Interviewer: The target is large ribosomal subunit protein bL21c, with this sequence: MLYAIIEASGKQLWIEPGFFYDLNRIEANPGDSIFFERVLLVKNNEEILVGNPCLSRVKVEATVLRHLRAKKVLVYKMKPKKGTRLKQGHRQDLTRIMINSIHINNKVVTK

The starting minibinder is: GELRFEEYLGENPAAFFSVVLHEMRRIVRSDEDPEESAYRLIERVPGHNREFGELLKRIFADLLRAR

Computed backbone of the complex, before any changes:
Amino acid sequence: MLYAIIEASGKQLWIEPGFFYDLNRIEANPGDSIFFERVLLVKNNEEILVGNPCLSRVKVEATVLRHLRAKKVLVYKMKPKKGTRLKQGHRQDLTRIMINSIHINNKVVTK
Amino acid sequence: GELRFEEYLGENPAAFFSVVLHEMRRIVRSDEDPEESAYRLIERVPGHNREFGELLKRIFADLLRAR
């Protein structure tokens, strides 16, 4: 099993090649290739690499798919006559990316 | 010894996560009851961050399979 843990926008994410993920807005165009260099962990079958805090020789290659906006879903306690917590919908700008590959020492790691 | 999260809060999220990951790897390799030790570690994650806790559970489950 091949996966990595990256840090993007202050969050830690489990990523695998061939899957897409939604991240906070990245200033890049659909179709652009980008690299994530803040990689905290890589697991390749039985081999595990853990960073201190980052693995300097590991990069994750991704392609920007599109930009979108999310709507925050709030859990609301049912006291309808008082103080609604749902007064403000915040929509986060997001970028959907496809994870292409994980590179270790400038070599693509395959499943 | 148990890991003390208070020493890592708020300064460097990547360093904090890395300490947790190294401790999880140690638990899987060395502890007599790794499932209990890992769950105690995860329960101590400060700030009540569900996403962070779920991520740690997923990683731990994978590391246990590799043991």

Designer: All structures and binding effects here are computed estimates that still await experimental confirmation.

Interviewer: What is the impact of A14I/R25L/L55A/R58H on binding strength?

Designer: Predicted binding strength decreases, so the starting design remains the template. The variant has no reliable pose, so only the old contacts can guide us. On the binder's second helix, Ala14 rests on the target's Pro53 and Arg25 on its Val50. On the fourth helix, Leu55 and Arg58 cover target Trp14, and Arg58 pairs with target Glu16. Shortening both probably gives up packing and that salt bridge.

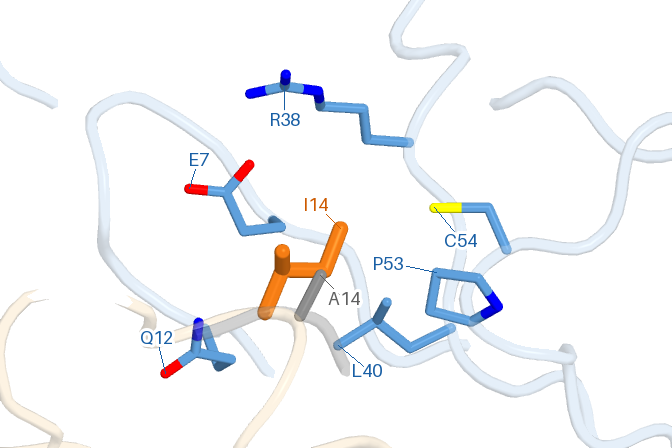
A14I near target Leu40 and Pro53, with the old side chain gray, the new one orange and target residues blue. Dashes in these pictures mark polar contacts in a single prediction; the discussion ignores those that don't recur across predictions.

Interviewer: With L63T/A66G, would the complex be more or less stable?

Designer: Less stable, by prediction, with no clear placement. Binder Leu63 lies against target Lys43 and Ile48, while Ala66 only grazes the target. Threonine offers less nonpolar surface, and both replacements may loosen the end of the fourth helix.

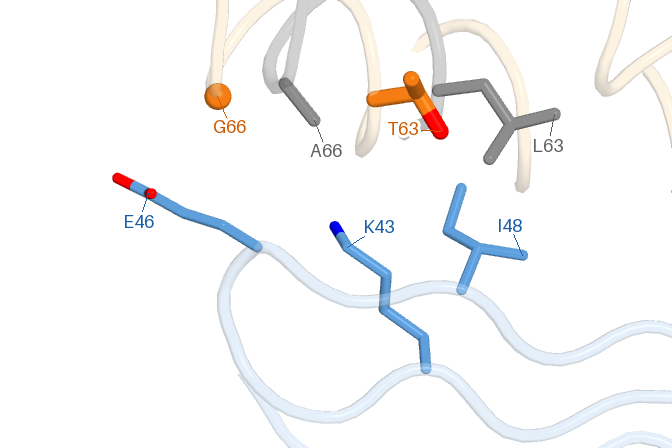
L63T/A66G beside target Lys43, Glu46 and Ile48.

Interviewer: Is A15L/R25K/R58E/I59R a stronger binder than the template, or a weaker one?

Designer: A weaker one in the model, and its position is uncertain. Binder Ile59 sits against target Ile5 and Trp14, a nonpolar spot that seems ill suited to arginine. Glu58 would also face the like charge of target Glu16.

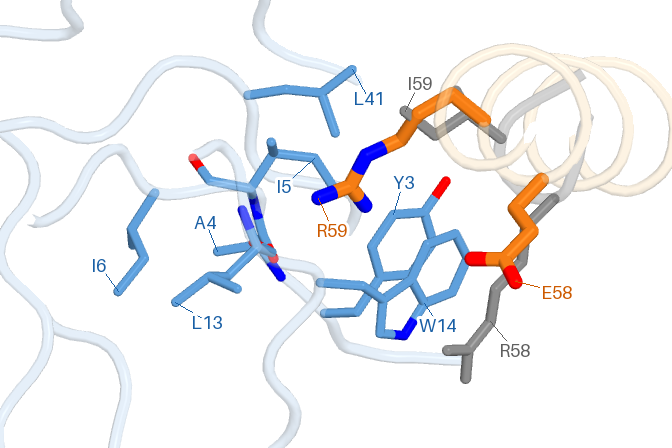
I59R and R58E overlaid on the template's pose, near target Ile5, Trp14 and Leu41.

Interviewer: Does S18E/L21I/E51V/R58P gain or lose affinity?

Designer: It is predicted to lose affinity, and no dependable pose emerges. Binder Ser18 hydrogen-bonds to the backbone of target Gly51, where glutamate may be too long, and proline at 58 probably disrupts the fourth helix. Ile21 also reshapes the side chain facing target Leu41 and Val50.

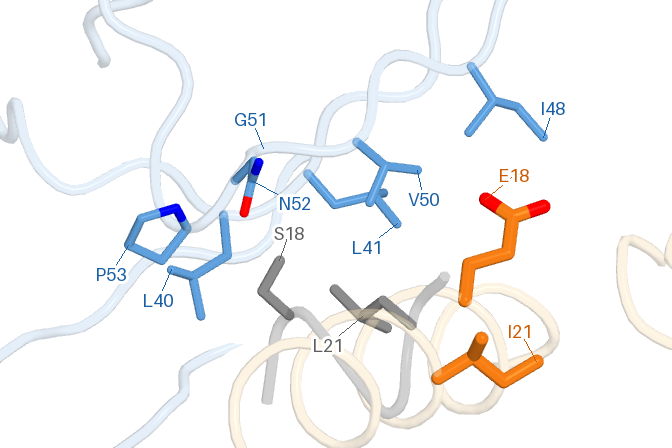
L21I and S18E near target Leu41, Val50, Gly51 and Pro53.

Interviewer: How does S18T/A66L affect binding strength?

Designer: Predicted strength increases, and this becomes the template. Binder Thr18 gives up serine's hydrogen bond but nestles against target Leu40, Gly51 and Pro53. Leu66 reaches target Lys43, Glu46 and Ile48, where alanine hardly made contact. Binder Ala14 also picks up Leu40, while Leu63 leaves Lys43. Added nonpolar contact at both ends of the interface plausibly explains the gain, though I can't divide the credit.

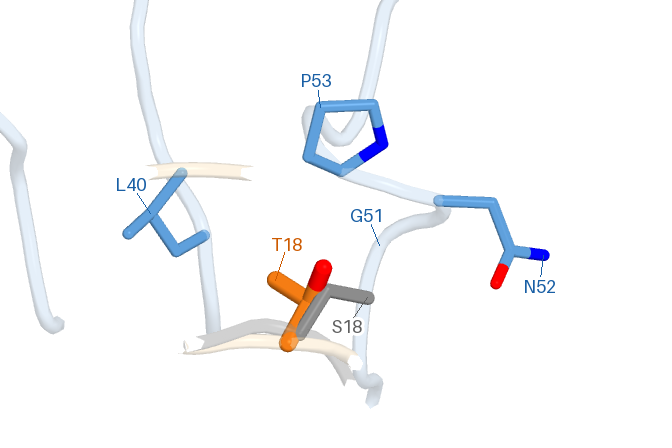
S18T beside target Leu40, Gly51 and Pro53.

Interviewer: Would A14Y/A15H/T18F/R25Q make the complex more or less stable?

Designer: Less stable, as modelled, with no settled pose. Binder Ala14 and Thr18 fit closely against target Leu40 and Pro53, so aromatic rings there might push the second helix away.

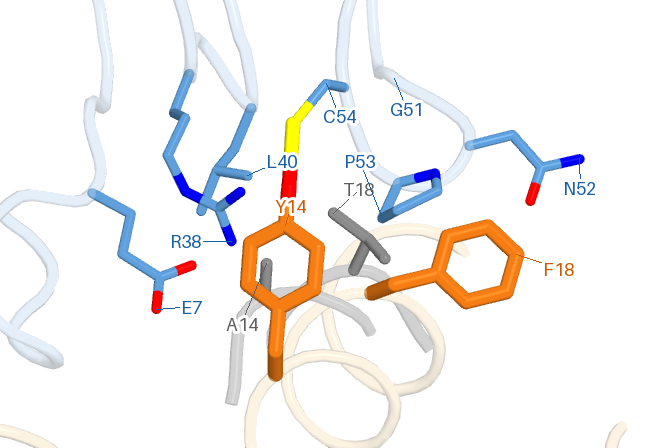
A14Y and T18F near target Leu40, Gly51 and Pro53.

Interviewer: Which describes A14G/F17Y/L21H/R58G, stronger or weaker?

Designer: Much weaker, the prediction says, and it cannot be placed reliably. Binder Phe17 lies on target Ile5, Gln12 and Leu40, and Leu21 on target Leu41 and Val50. Tyrosine and histidine bring polar groups to that largely greasy surface, while the glycines remove contacts and probably destabilize both helices.

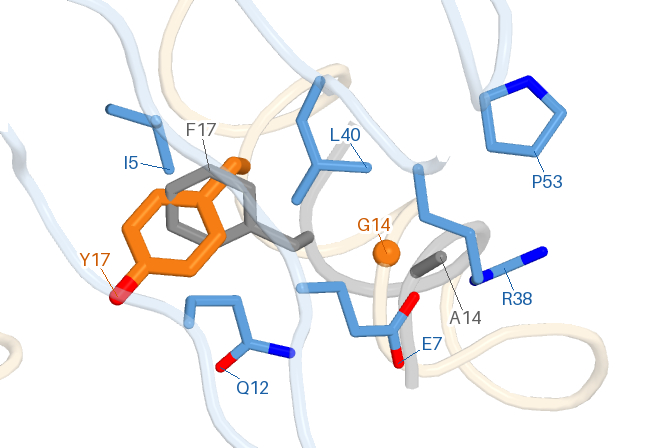
F17Y and A14G near target Ile5, Gln12, Leu40 and Pro53.

Interviewer: Is affinity gained or lost with D62Q/L63D?

Designer: The model shows a large loss and no trustworthy pose. Binder Asp62 hydrogen-bonds to target Tyr3 and forms a salt bridge with target Lys43, which neutral glutamine cannot keep. Moving the acid to 63 is probably no substitute, since it replaces the leucine against target Ile48.

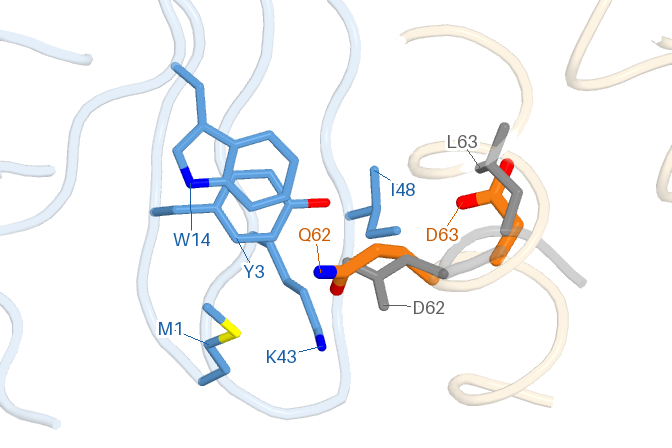
D62Q/L63D superimposed on the template's pose, near target Tyr3, Lys43 and Ile48.

Interviewer: What does A14W/I59R do to binding strength?

Designer: Computed strength falls sharply, leaving the placement unresolved. Tryptophan may not fit where binder Ala14 meets target Leu40 and Pro53, and arginine again puts a charge where Ile59 touches target Ile5 and Trp14.

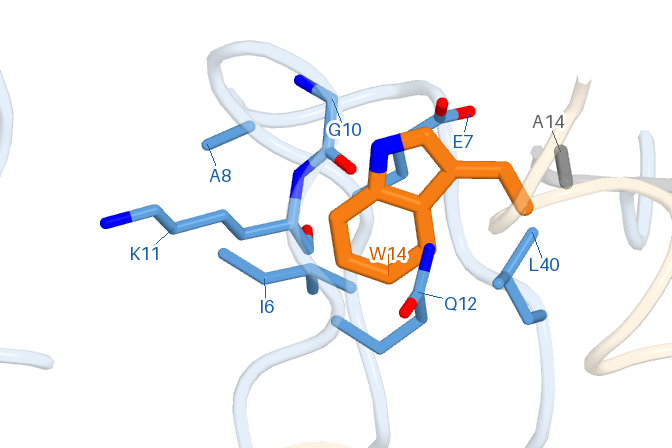
A14W overlaid on the template's pose, near target Glu7, Gln12 and Leu40.

Interviewer: If T18G/L21T/L55I/I59V went in, would the complex be more or less stable?

Designer: Far less stable, by prediction, with no clear pose. Glycine strips away binder Thr18's packing around target Pro53, and Thr21 brings a hydroxyl toward target Leu41 and Val50. The fourth-helix mutations keep their nonpolar character near target Trp14, and their own effect can't be separated here.

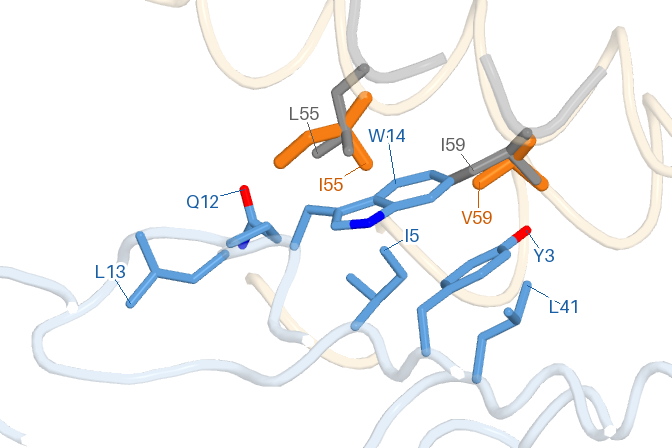
L55I and I59V near target Ile5, Gln12, Trp14 and Leu41.

Interviewer: Is A14R/H22I a stronger binder or a weaker one?

Designer: A much weaker one in the model, without a reliable placement. Binder His22 touches target Val50 and hydrogen-bonds to target Asn52 and the Gly51 backbone. Isoleucine's side chain cannot make those bonds, and arginine may crowd the space Ala14 occupies.

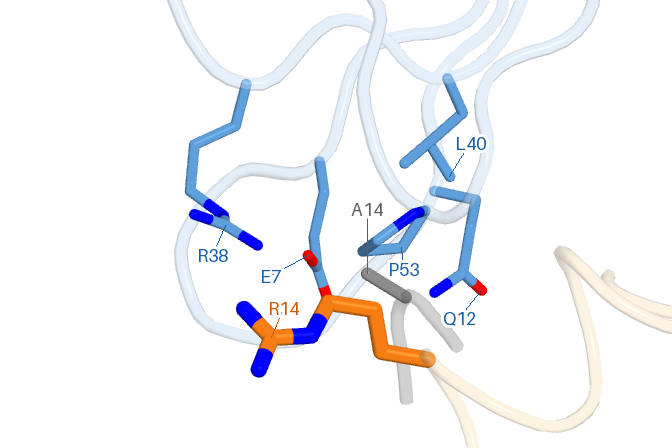
A14R near target Arg38, Leu40 and Pro53.

Interviewer: Does F17A/L55Q gain or lose affinity?

Designer: It loses predicted affinity, and its pose is uncertain. Alanine removes the binder's ring from target Ile5, Gln12 and Leu40. Glutamine makes position 55 polar where leucine leans on target Gln12 and Trp14. Both probably reduce nonpolar burial.

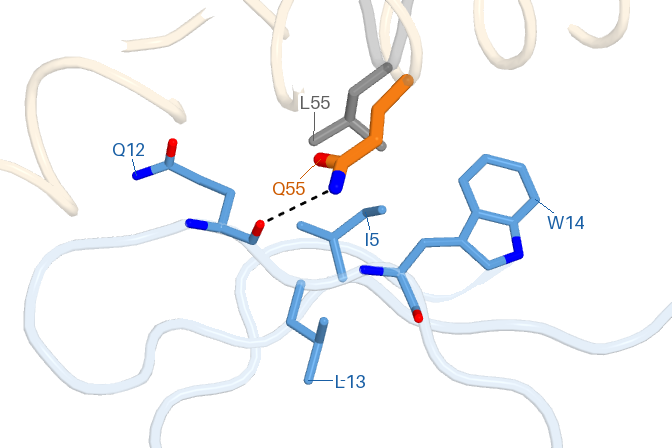
L55Q beside target Ile5, Gln12 and Trp14.

Interviewer: What is the impact of I59E/L66R?

Designer: A steep drop in predicted strength, with no dependable pose. Glutamate at binder position 59 would face nonpolar target Ile5 and Trp14. Arg66 might pair with target Glu46, but it would also approach Lys43 and replace leucine's contact with Ile48.

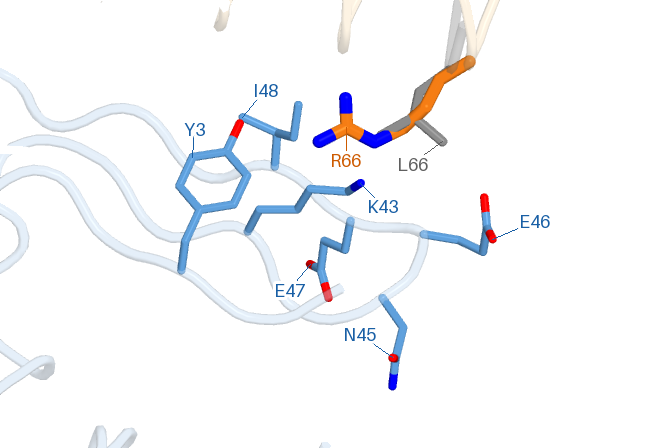
L66R laid onto the template's pose, near target Lys43, Glu46 and Ile48.

Interviewer: Would A14V/R58A leave the complex more or less stable?

Designer: Much less stable, as computed, and the binder has no clear position. Even valine may be awkward at binder position 14, against target Leu40 and Pro53. Alternatively, the cost may come from removing Arg58's long side chain from target Trp14.

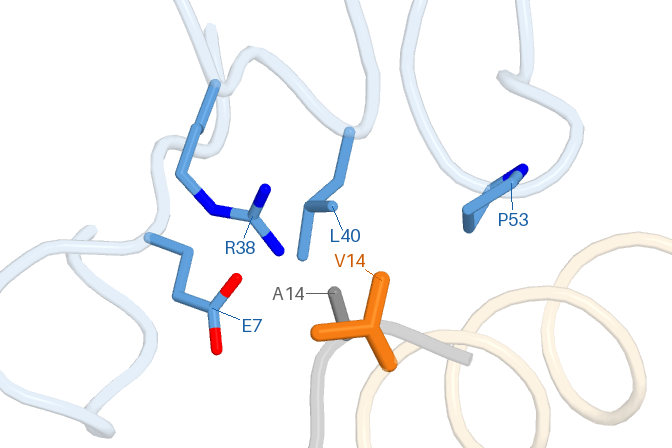
A14V near target Leu40 and Pro53.

Interviewer: Is R25N/F52N/I59W/L63M stronger or weaker than the template?

Designer: Far weaker, by prediction, with no convincing pose. Tryptophan may overfill binder position 59 beside target Ile5 and Trp14. Asn25 may fall short of target Val50, and Met63 alters the packing on target Ile48. Binder Phe52 only brushes target Gln12, so it has little contact to lose.

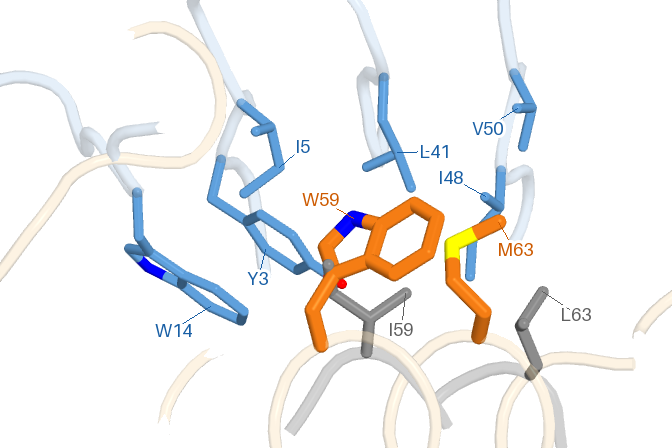
I59W and L63M superimposed on the template's pose, near target Ile5, Trp14 and Ile48.

Interviewer: Does F52M/I59V gain or lose affinity?

Designer: It gains a great deal of predicted affinity and becomes the template. Binder Met52 only brushes target Gln12, as phenylalanine did. Val59 rests on target Leu41 instead of Ile5 and Trp14, and binder Thr18 adds target Val50. The smaller side chain may let the helices settle differently, but these contacts don't fully explain so large a gain. I59V also appeared in round ten's loss, so its partners evidently matter.

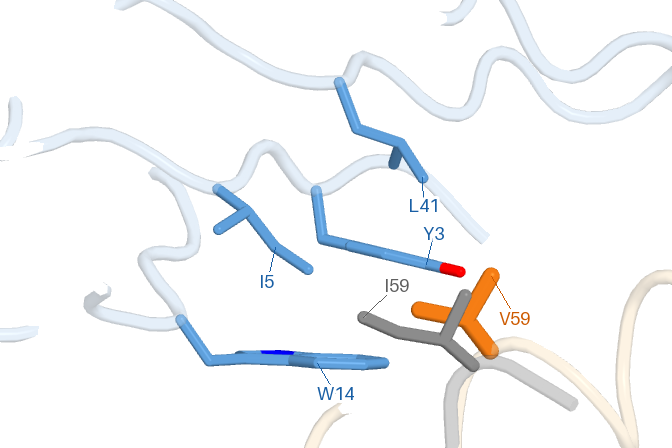
I59V among target Tyr3, Ile5, Trp14 and Leu41.

Interviewer: How does R25K/L55I change binding strength?

Designer: Predicted strength is about the same, so the template stays. Binder Lys25 keeps the hydrogen bond that Arg25 now makes to the backbone of target Ile48, but loses Val50. Ile55 keeps target Gln12 and trades Trp14 for Ile5 and Leu13. Elsewhere, binder Arg58 pairs with target Glu16, Val59 touches Trp14 and Asp62 touches Ile48. The gains and losses may simply cancel.

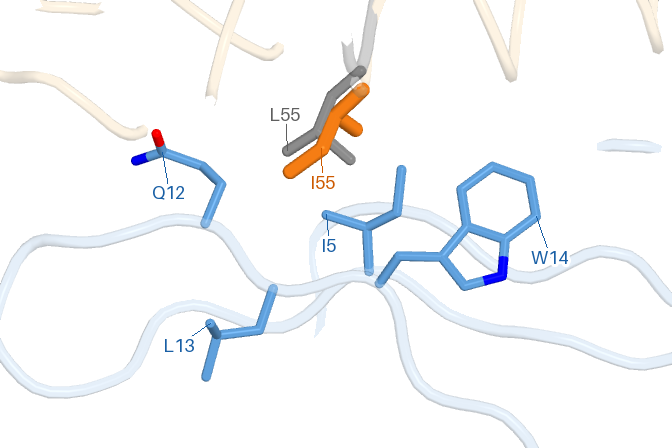
L55I near target Ile5, Gln12, Leu13 and Trp14.

Interviewer: With A15V/L21A/Y39R/L55I, is the complex more or less stable?

Designer: More stable, by prediction, and this is the new template. Binder Val15 settles on target Pro53, which alanine only grazed. Ala21 keeps target Val50 but releases Leu41, which binder Phe17 now reaches. Ile55 makes the same trade as in the previous round, and position 39, on the third helix, has no steady target contact either way. Closer seating of the second helix is a plausible cause, though no mutation is isolated.

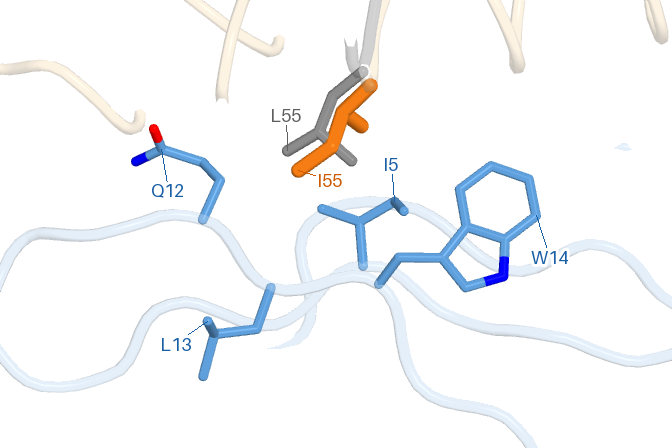
L55I with target Ile5, Gln12, Leu13 and Trp14.

Interviewer: Is F17R/N49S/E51D/L63M a stronger or a weaker binder?

Designer: A much weaker one in the model, with no reliable pose. Binder Phe17 now spans target Ile5, Gln12, Leu40 and Leu41, so arginine would probably bury a charge there. Binder Asn49 and Glu51 scarcely reach the target, while Met63 changes the contact with target Ile48.

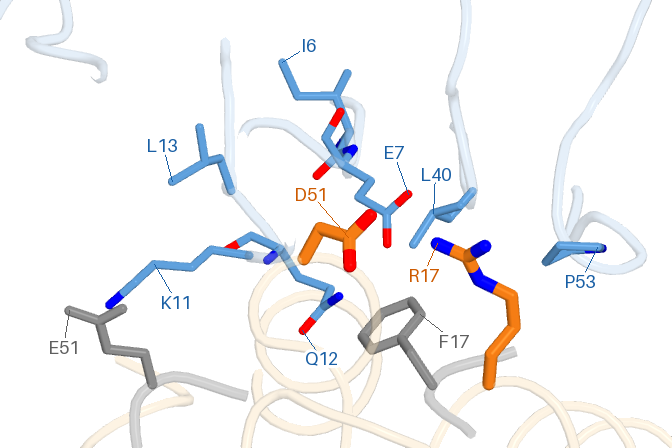
F17R and E51D overlaid on the template's pose, near target Lys11, Gln12 and Leu40.

Interviewer: Which design comes out best overall?

Designer: The one from round eighteen, carrying A15V/S18T/L21A/Y39R/F52M/L55I/I59V/A66L. It is predicted to bind far better than the start, with a confidently modelled interface.

Its sequence is: GELRFEEYLGENPAVFFTVVAHEMRRIVRSDEDPEESARRLIERVPGHNREMGEILKRVFADLLRLR

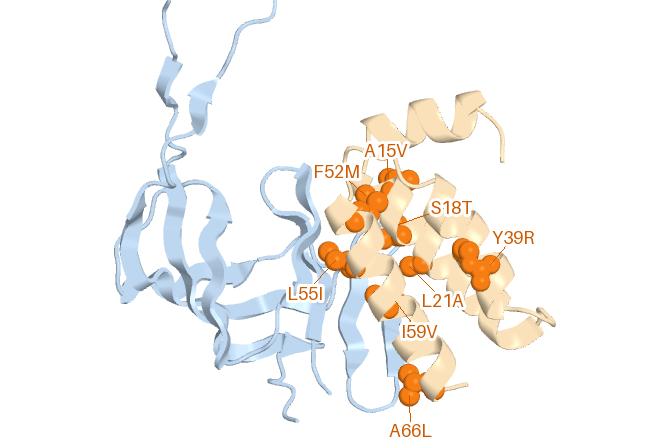
The final complex, with the target pale blue, the binder pale orange and side chains that differ from the start as orange spheres.

Interviewer: What does this target want from a binder?

Designer: The predictions favor two helices laying mostly compact, nonpolar side chains across its strands and the adjoining loop. On the binder's second helix, that means Phe17 over target Ile5, Leu40 and Leu41, with small Ala14, Val15 and Thr18 around target Pro53. Ala21 suffices against target Val50, and His22 supplies hydrogen bonds to target Gly51 and Asn52.

On the fourth helix, they favor aliphatic residues: Ile55 by target Ile5, Val59 on target Leu41, and Leu63 and Leu66 on target Ile48. Binder Arg58 covers target Trp14, and Asp62 provides the acid for target Tyr3 and Lys43.

They disfavor charges at binder positions 17, 59 and 63, bulky rings at 14, 18 and 59, and glycine or proline in these helices. Every variant replacing Ala14 or Arg58 also fares worse. Because mutations always come in groups here, these preferences are inferences from combinations.